Side-chain changes in a nanobody against a Sphingomonadaceae lyase-family enzyme

The binder covers a largely helical surface, where two stretches of helix and their neighbouring loops present alanines, glycines and larger nonpolar side chains beside a few polar ones. The target is a catechol 2,3-dioxygenase-like lactoylglutathione lyase family enzyme from Sphingomonadaceae, possibly a single domain of it, and the binder is a 122-residue nanobody. All structures and outcomes here are computed, not measured, and real binding may differ.

Target sequence: MALKVTDKSVDIGIVTTNEAAMRGFYEQLLGLPEVGEVPIGDTGRIVKLQCGGSIIKLFVLAEPPQRDSGSAHYLAATGLRYFTIPVGNLRESIDICRAAGVVIVNDVVEPRPGLLAALIADPDGNTVELMETA

Starting nanobody: QVQLQESGGGSVQAGGSLKLSCAASGRTYSVNLMGWFRQAPGQDREFVATINVFGKTIYADSVKGRFTISRDNAKNTGYLQMNSLKPEDTAVYYCAATSLFITTRIEDFDYWGQGTQVTVSS

Modelled complex:
């Protein structure tokens, strides 16, 4: 059996108890607009932020979980450790993030001709890659 | 809208300590920057400290090393720990908030508390 996939992109779910900072980062600083909220019973609610063809779903928990993911370097463990947002203004975006006090995990590099990339951390310590193809 | 409620003011002897709190309610996810300003009798309201949702802090020179600003984003509450207090620190302290990420200009703050009195006696 094969899935009948209906979109060329996937959504990303991020569980958090830190709504103010996480919305400050994704919605307000990065400019990803809210397109909906979905209550999930007593567990919490999902804030949906539009990111190109994808939704970043902030699952805001009503109560702290028994453990958090930690803030270790994204290569320090296996699993889902980062995701990439392709952008057209990488250098400007990194300058704005730095000025606001966002943690820069890796500054802008050109790993191959025509490809720029940088790594930032959201307020919960999740790694986000920003990437620009020239 | 955002409402700000200060607490923790009072009287203390010189050299003492106080901790102010500022609880935000309402549309708290638009509170990217919290700050403290103060106003002594007959003087203009002056900047004391700010902290944003990412933890970046800015302090007035007159309080550096003595005051520490912090915030608990999950509780939407900011704090100002004031140590080594001097009579010159006597003022009404106002909590303020804005959706900007970095500023120290009083005119950039959209939301204000009612103020709490801090009195430092010799």

Numbering is sequential along each chain, not by an antibody scheme. Every change is in the binder, and each round is made from and compared with the reference, the best design so far.

Round 1. Y29R, K56R and F101S together make the modelled interaction much weaker. In the reference, CDR1's Y29 lies against target R23, CDR2's K56 against target A100 and G101, and CDR3's F101 against target G24, Q28 and L29. The variant cannot be placed reliably. Serine gives up a nonpolar ring and R29 could repel target R23, but neither effect is isolated.

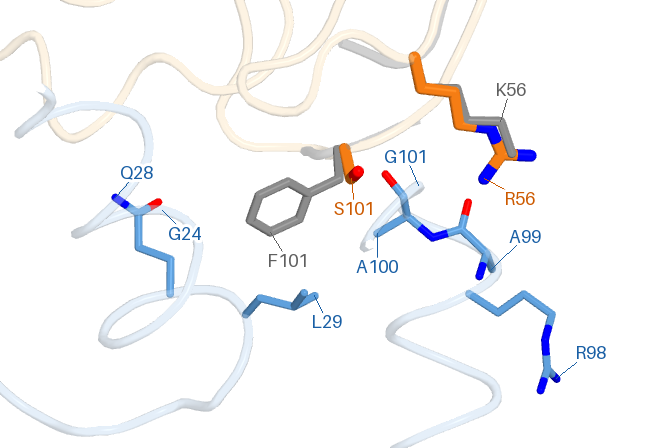
F101S and K56R laid onto the reference pose near target G24, Q28, L29, A100 and G101, with old side chains gray, new ones orange and target residues blue. Each close-up shows one of several predicted models, with close polar atoms joined by dashes; the description keeps to bonds found in a majority of the models.

Round 2. With S30A, N52Q and I102L, predicted affinity is far lower, and the binding position becomes uncertain. Binder S30 in CDR1 has no lasting contact, whereas N52 in CDR2 hydrogen-bonds to the backbone of target A100 and I102 in CDR3 rests on that alanine. A longer amide or a differently branched side chain may fit this spot poorly.

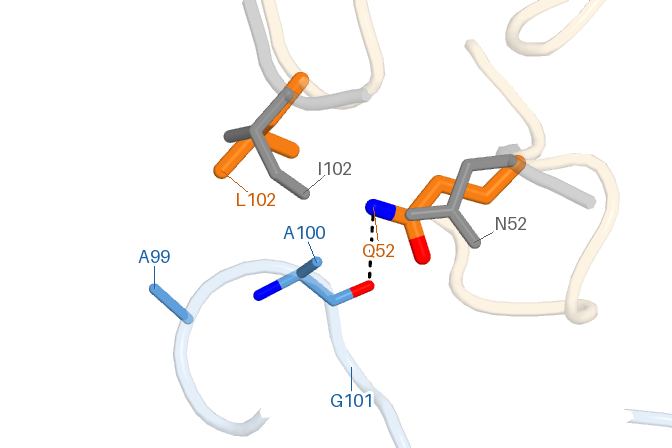
N52Q and I102L beside target A99, A100 and G101.

Round 3. T28P, S30D and F101R weaken the modelled interaction greatly. In CDR1, T28 only grazes target A20 and S30 has no regular partner. No dependable pose emerges. Arginine would bring a charge to the patch around target L29 that F101 covers, though proline and aspartate could also disturb CDR1.

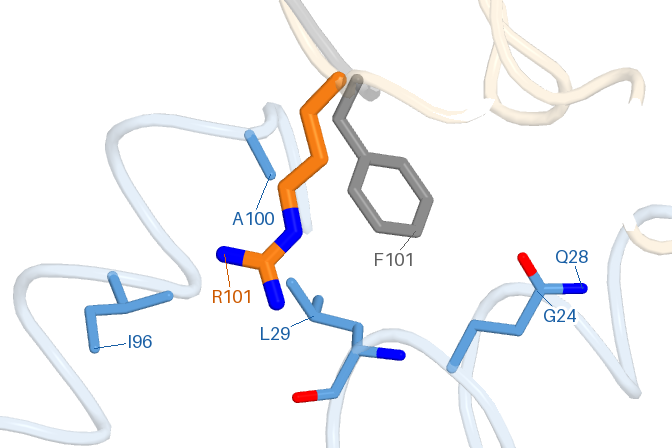
F101R laid onto the reference pose near target G24, Q28 and L29.

Round 4. Predicted affinity falls steeply with N52D and S99Y, and the model cannot settle on a complex. Aspartate lacks the amide NH₂ that binder N52 probably donates to the target A100 backbone. S99 in CDR3 has no persistent contact, but a tyrosine there might crowd the loop.

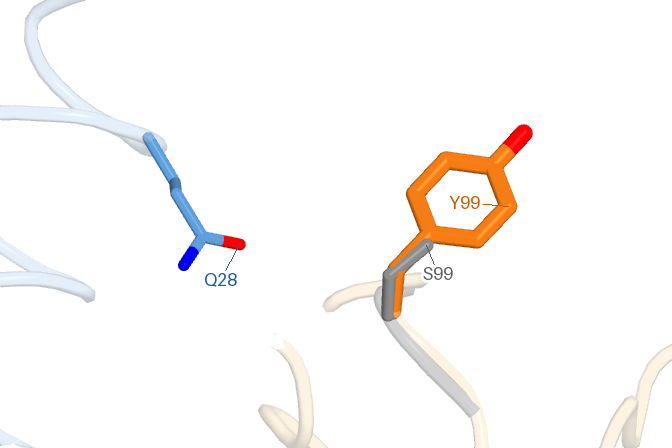
S99Y laid onto the reference pose near target Q28.

Round 5. Y29L and I102V make the modelled interaction stronger, and both are carried forward. Binder L29 keeps the tyrosine's contact with target R23, adds target A20 and forms a backbone hydrogen bond to target Q28. Binder V102 rests on target A100 as isoleucine did. Elsewhere in the binder, V53 and framework N73 reach target A20, and F54 reaches target G24. The smaller side chains may let the nanobody sit closer to the helix.

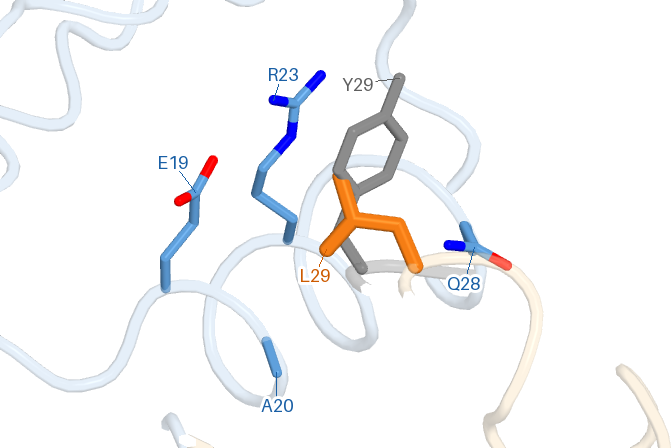
Y29L beside target E19, A20, R23 and Q28.

Round 6. L29Y and F109Y give lower predicted affinity. The restored tyrosine keeps target R23 and the backbone bond to target Q28 but loses target A20. Binder V53 and N73 also leave that alanine, and binder V102 leaves target A100. Position 109 in CDR3 has no stable contact in either form, so the bulkier residue at 29 is the likelier cause.

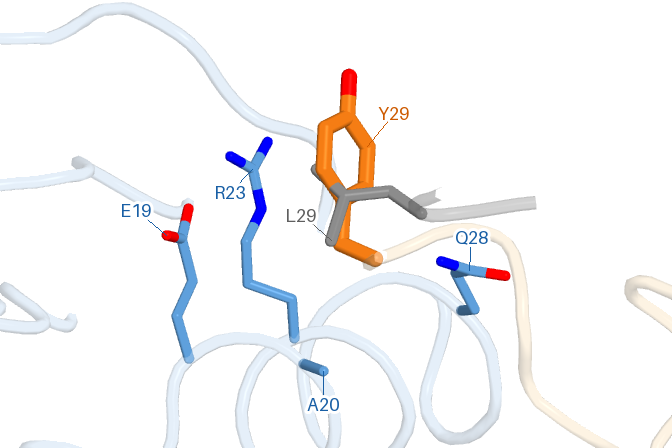
L29Y beside target E19, A20, R23 and Q28.

Round 7. The modelled interaction is much weaker after L29F, N32D and F101G. In the reference, binder N32 in CDR1 hydrogen-bonds to target Q28, and F101 spans target G24, Q28, L29 and A100. Glycine removes that ring while position 29 becomes aromatic and 32 acidic. Without a trustworthy pose, their effects cannot be separated.

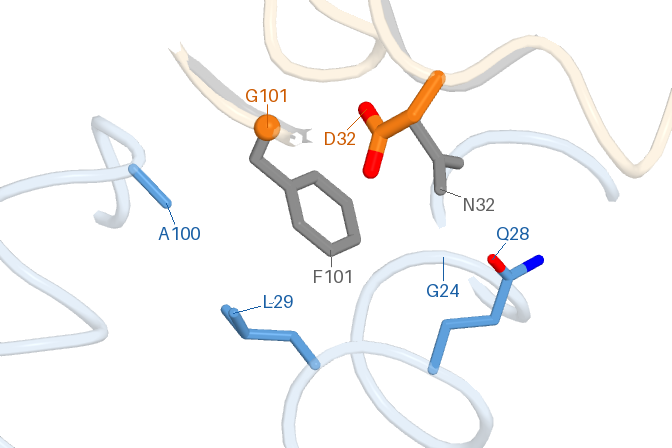
F101G and N32D laid onto the reference pose near target G24, Q28, L29 and A100.

Round 8. N32L, S99T and L100K raise predicted affinity, and all three enter the reference. Binder L32 packs against target Q28 where asparagine made a hydrogen bond, perhaps using the glutamine's nonpolar stem. CDR3 positions 99 and 100 have no lasting target contact before or after. The leucine is a plausible source of the gain, although indirect effects on CDR3 remain possible.

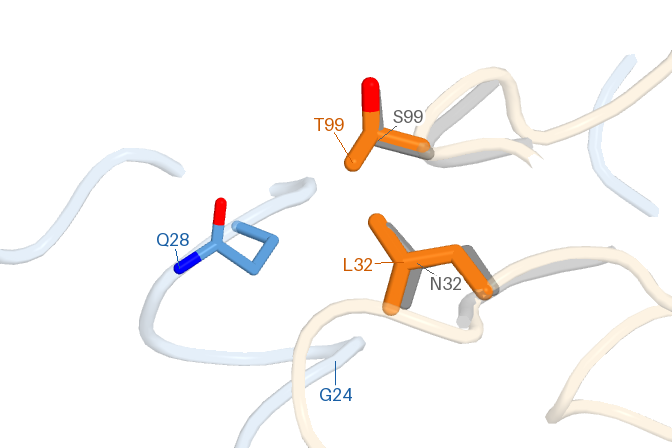
N32L and S99T near target G24 and Q28.

Round 9. L32F, F54E and F101L sharply weaken the modelled interaction and leave the pose unresolved. Binder F54 in CDR2 normally lies among target G24, F25, L29, A100, V102 and P123, a nonpolar setting where a carboxylate should be costly to bury. The other changes enlarge the side chain against target Q28 and remove the F101 ring.

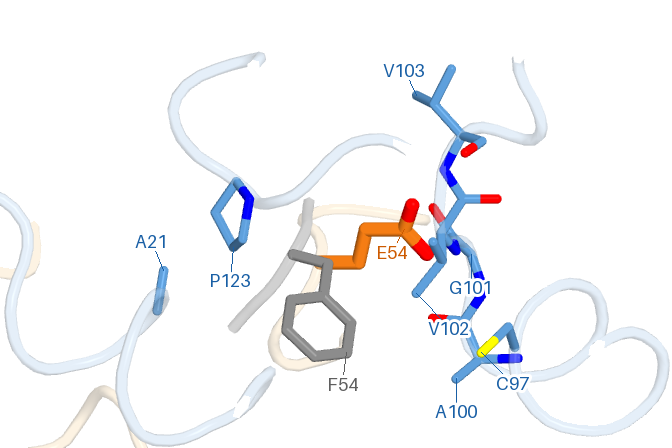
F54E laid onto the reference pose near target A21, A100, V102 and P123.

Round 10. Predicted affinity is far lower with V53W and F101Y, and no reliable placement is found. Binder V53 in CDR2 sits against target A20 and A21, where tryptophan may be too large. Tyrosine keeps the ring at binder position 101 but adds a hydroxyl near target L29 and A100. Either could be responsible.

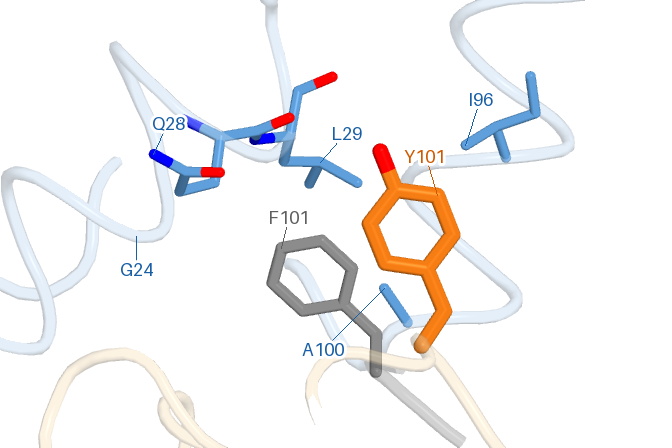
F101Y laid onto the reference pose near target G24, Q28, L29 and A100.

Round 11. N52S, F54W and V102A yield a much weaker modelled interaction, with an uncertain pose. All three positions touch target A100 in the reference. Serine may be too short for the backbone hydrogen bond, alanine offers less packing surface, and tryptophan may overfill the space beside target F25 and P123.

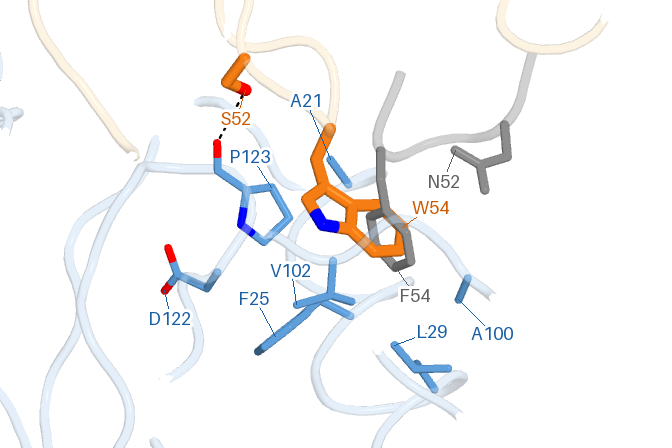
F54W and N52S near target F25, L29, A100, V102 and P123.

Round 12. L29Y, L32N and F101L lower predicted affinity by a large margin. Binder Y29 retains target E19 and R23 but loses target A20, as does binder N73. Binder N32 only brushes the helix instead of packing against target Q28. Binder L101 keeps target L29 but not G24, Q28 or A100, suggesting that leucine cannot cover what the flat ring does.

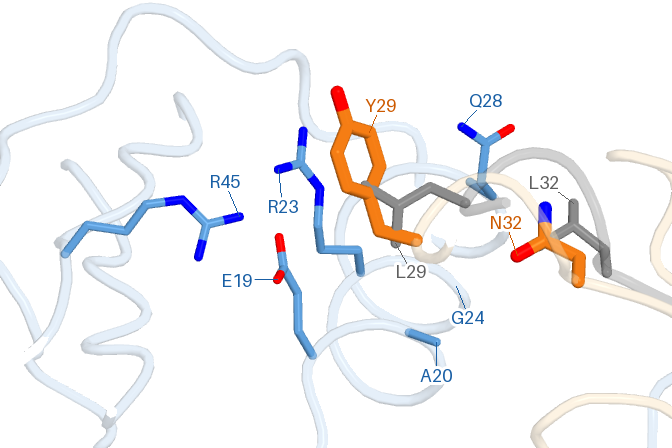
L29Y and L32N near target E19, A20, R23, G24 and Q28.

Round 13. With L29V and F54M, the modelled interaction becomes far weaker. Binder V29 no longer holds target E19, A20 or R23, so shrinking this side chain further appears not to help. Binder M54 retains target G24, F25 and P123 but loses L29, A100 and V102, and the binder's own V102 leaves target A100. Methionine seems to fill the ring's site only partly.

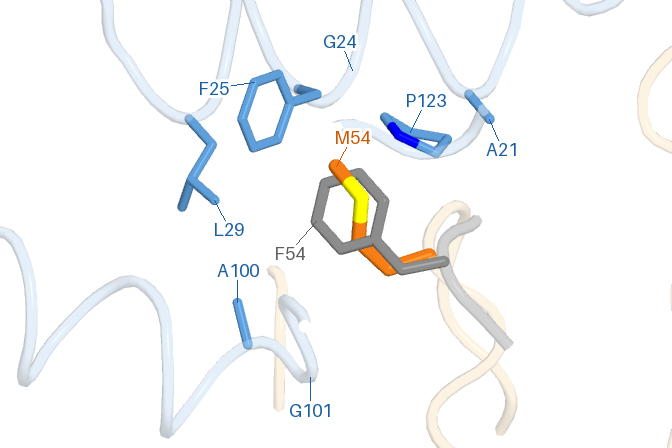
F54M beside target G24, F25, L29, A100 and P123.

Round 14. Predicted affinity is lower with L29Y and R105K. Binder Y29 gives up leucine's packing against target E19, A20 and R23 for a glancing contact with A20, and binder V53 and N73 lose that alanine. Position 105 in CDR3 has no consistent contact either way. As in round 6, this points to the tyrosine.

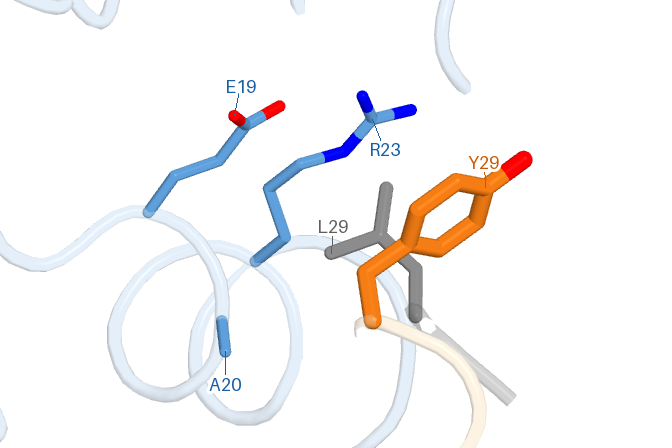
L29Y beside target E19, A20 and R23.

Round 15. V53A, F54I and F101D weaken the modelled interaction severely, and the complex is poorly defined. Alanine offers less surface to target A20 and A21, isoleucine is shaped unlike the ring it replaces beside target F25, and aspartate puts a charge near target L29. Each may contribute.

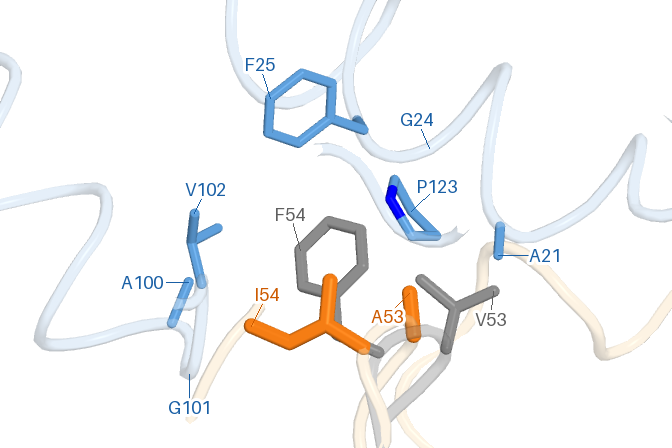
F54I and V53A laid onto the reference pose near target A21, G24, F25, V102 and P123.

Round 16. F54Y, F101T and V102W leave predicted affinity far lower, without a dependable pose. They would add a hydroxyl to the nonpolar site by target F25, strip the ring from target G24 and L29, and set a bulky indole against target A100. Keeping an aromatic residue at binder position 54 is not enough in this combination.

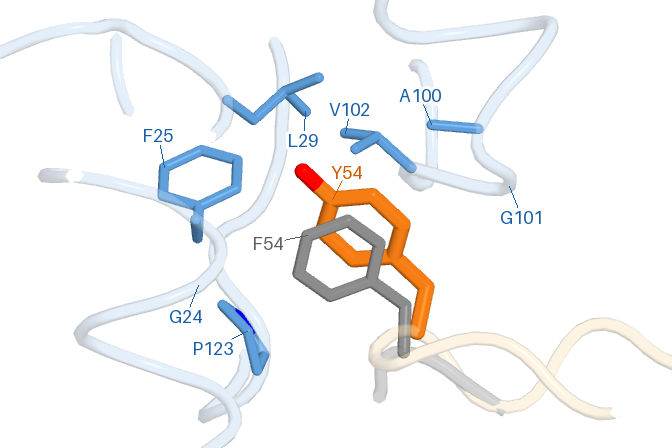
F54Y laid onto the reference pose near target F25, L29, A100, V102 and P123.

The best design overall comes from round 8 and carries Y29L, N32L, S99T, L100K and I102V. Its predicted affinity is far higher than that of the starting nanobody, and its interface is modelled with confidence.

Final nanobody: QVQLQESGGGSVQAGGSLKLSCAASGRTLSVLLMGWFRQAPGQDREFVATINVFGKTIYADSVKGRFTISRDNAKNTGYLQMNSLKPEDTAVYYCAATTKFVTTRIEDFDYWGQGTQVTVSS

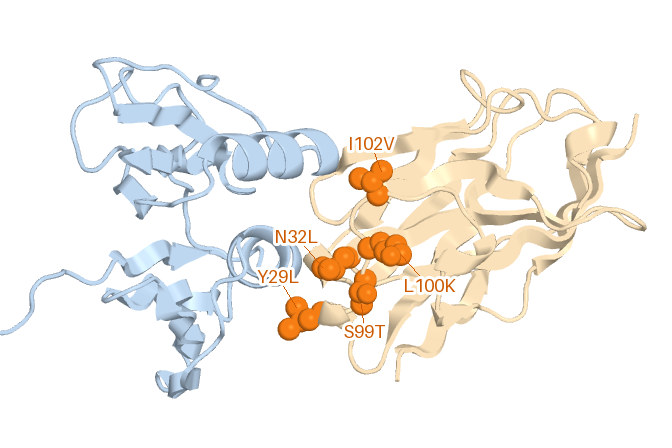
The whole final complex, with the target pale blue, the binder pale orange and side chains that differ from the start as orange spheres.

Against this target, the predictions favor closely fitted nonpolar side chains. Binder F54 lies among target G24, F25, L29, A100, V102 and P123, and binder F101 covers target G24, Q28, L29 and A100. Every variant replacing either phenylalanine has much lower predicted affinity, though always with other changes present. Leucine is favored at binder position 29, against target E19, A20 and R23, and at 32, against target Q28. Compact valines suit binder position 53, on target A20 and A21, and 102, on target A100. Binder N52 supplies a hydrogen bond to the target A100 backbone and appears worth keeping, while binder K56 and N73 complete the rim at target A99 to G101 and at A20, respectively.

The predictions disfavor designs with an aromatic residue or valine at binder position 29, tryptophan at 53 or 102, or a charged, smaller or larger substitute for either phenylalanine. Because changes are only tried in groups, these preferences are inferences from the contacts and from recurring patterns.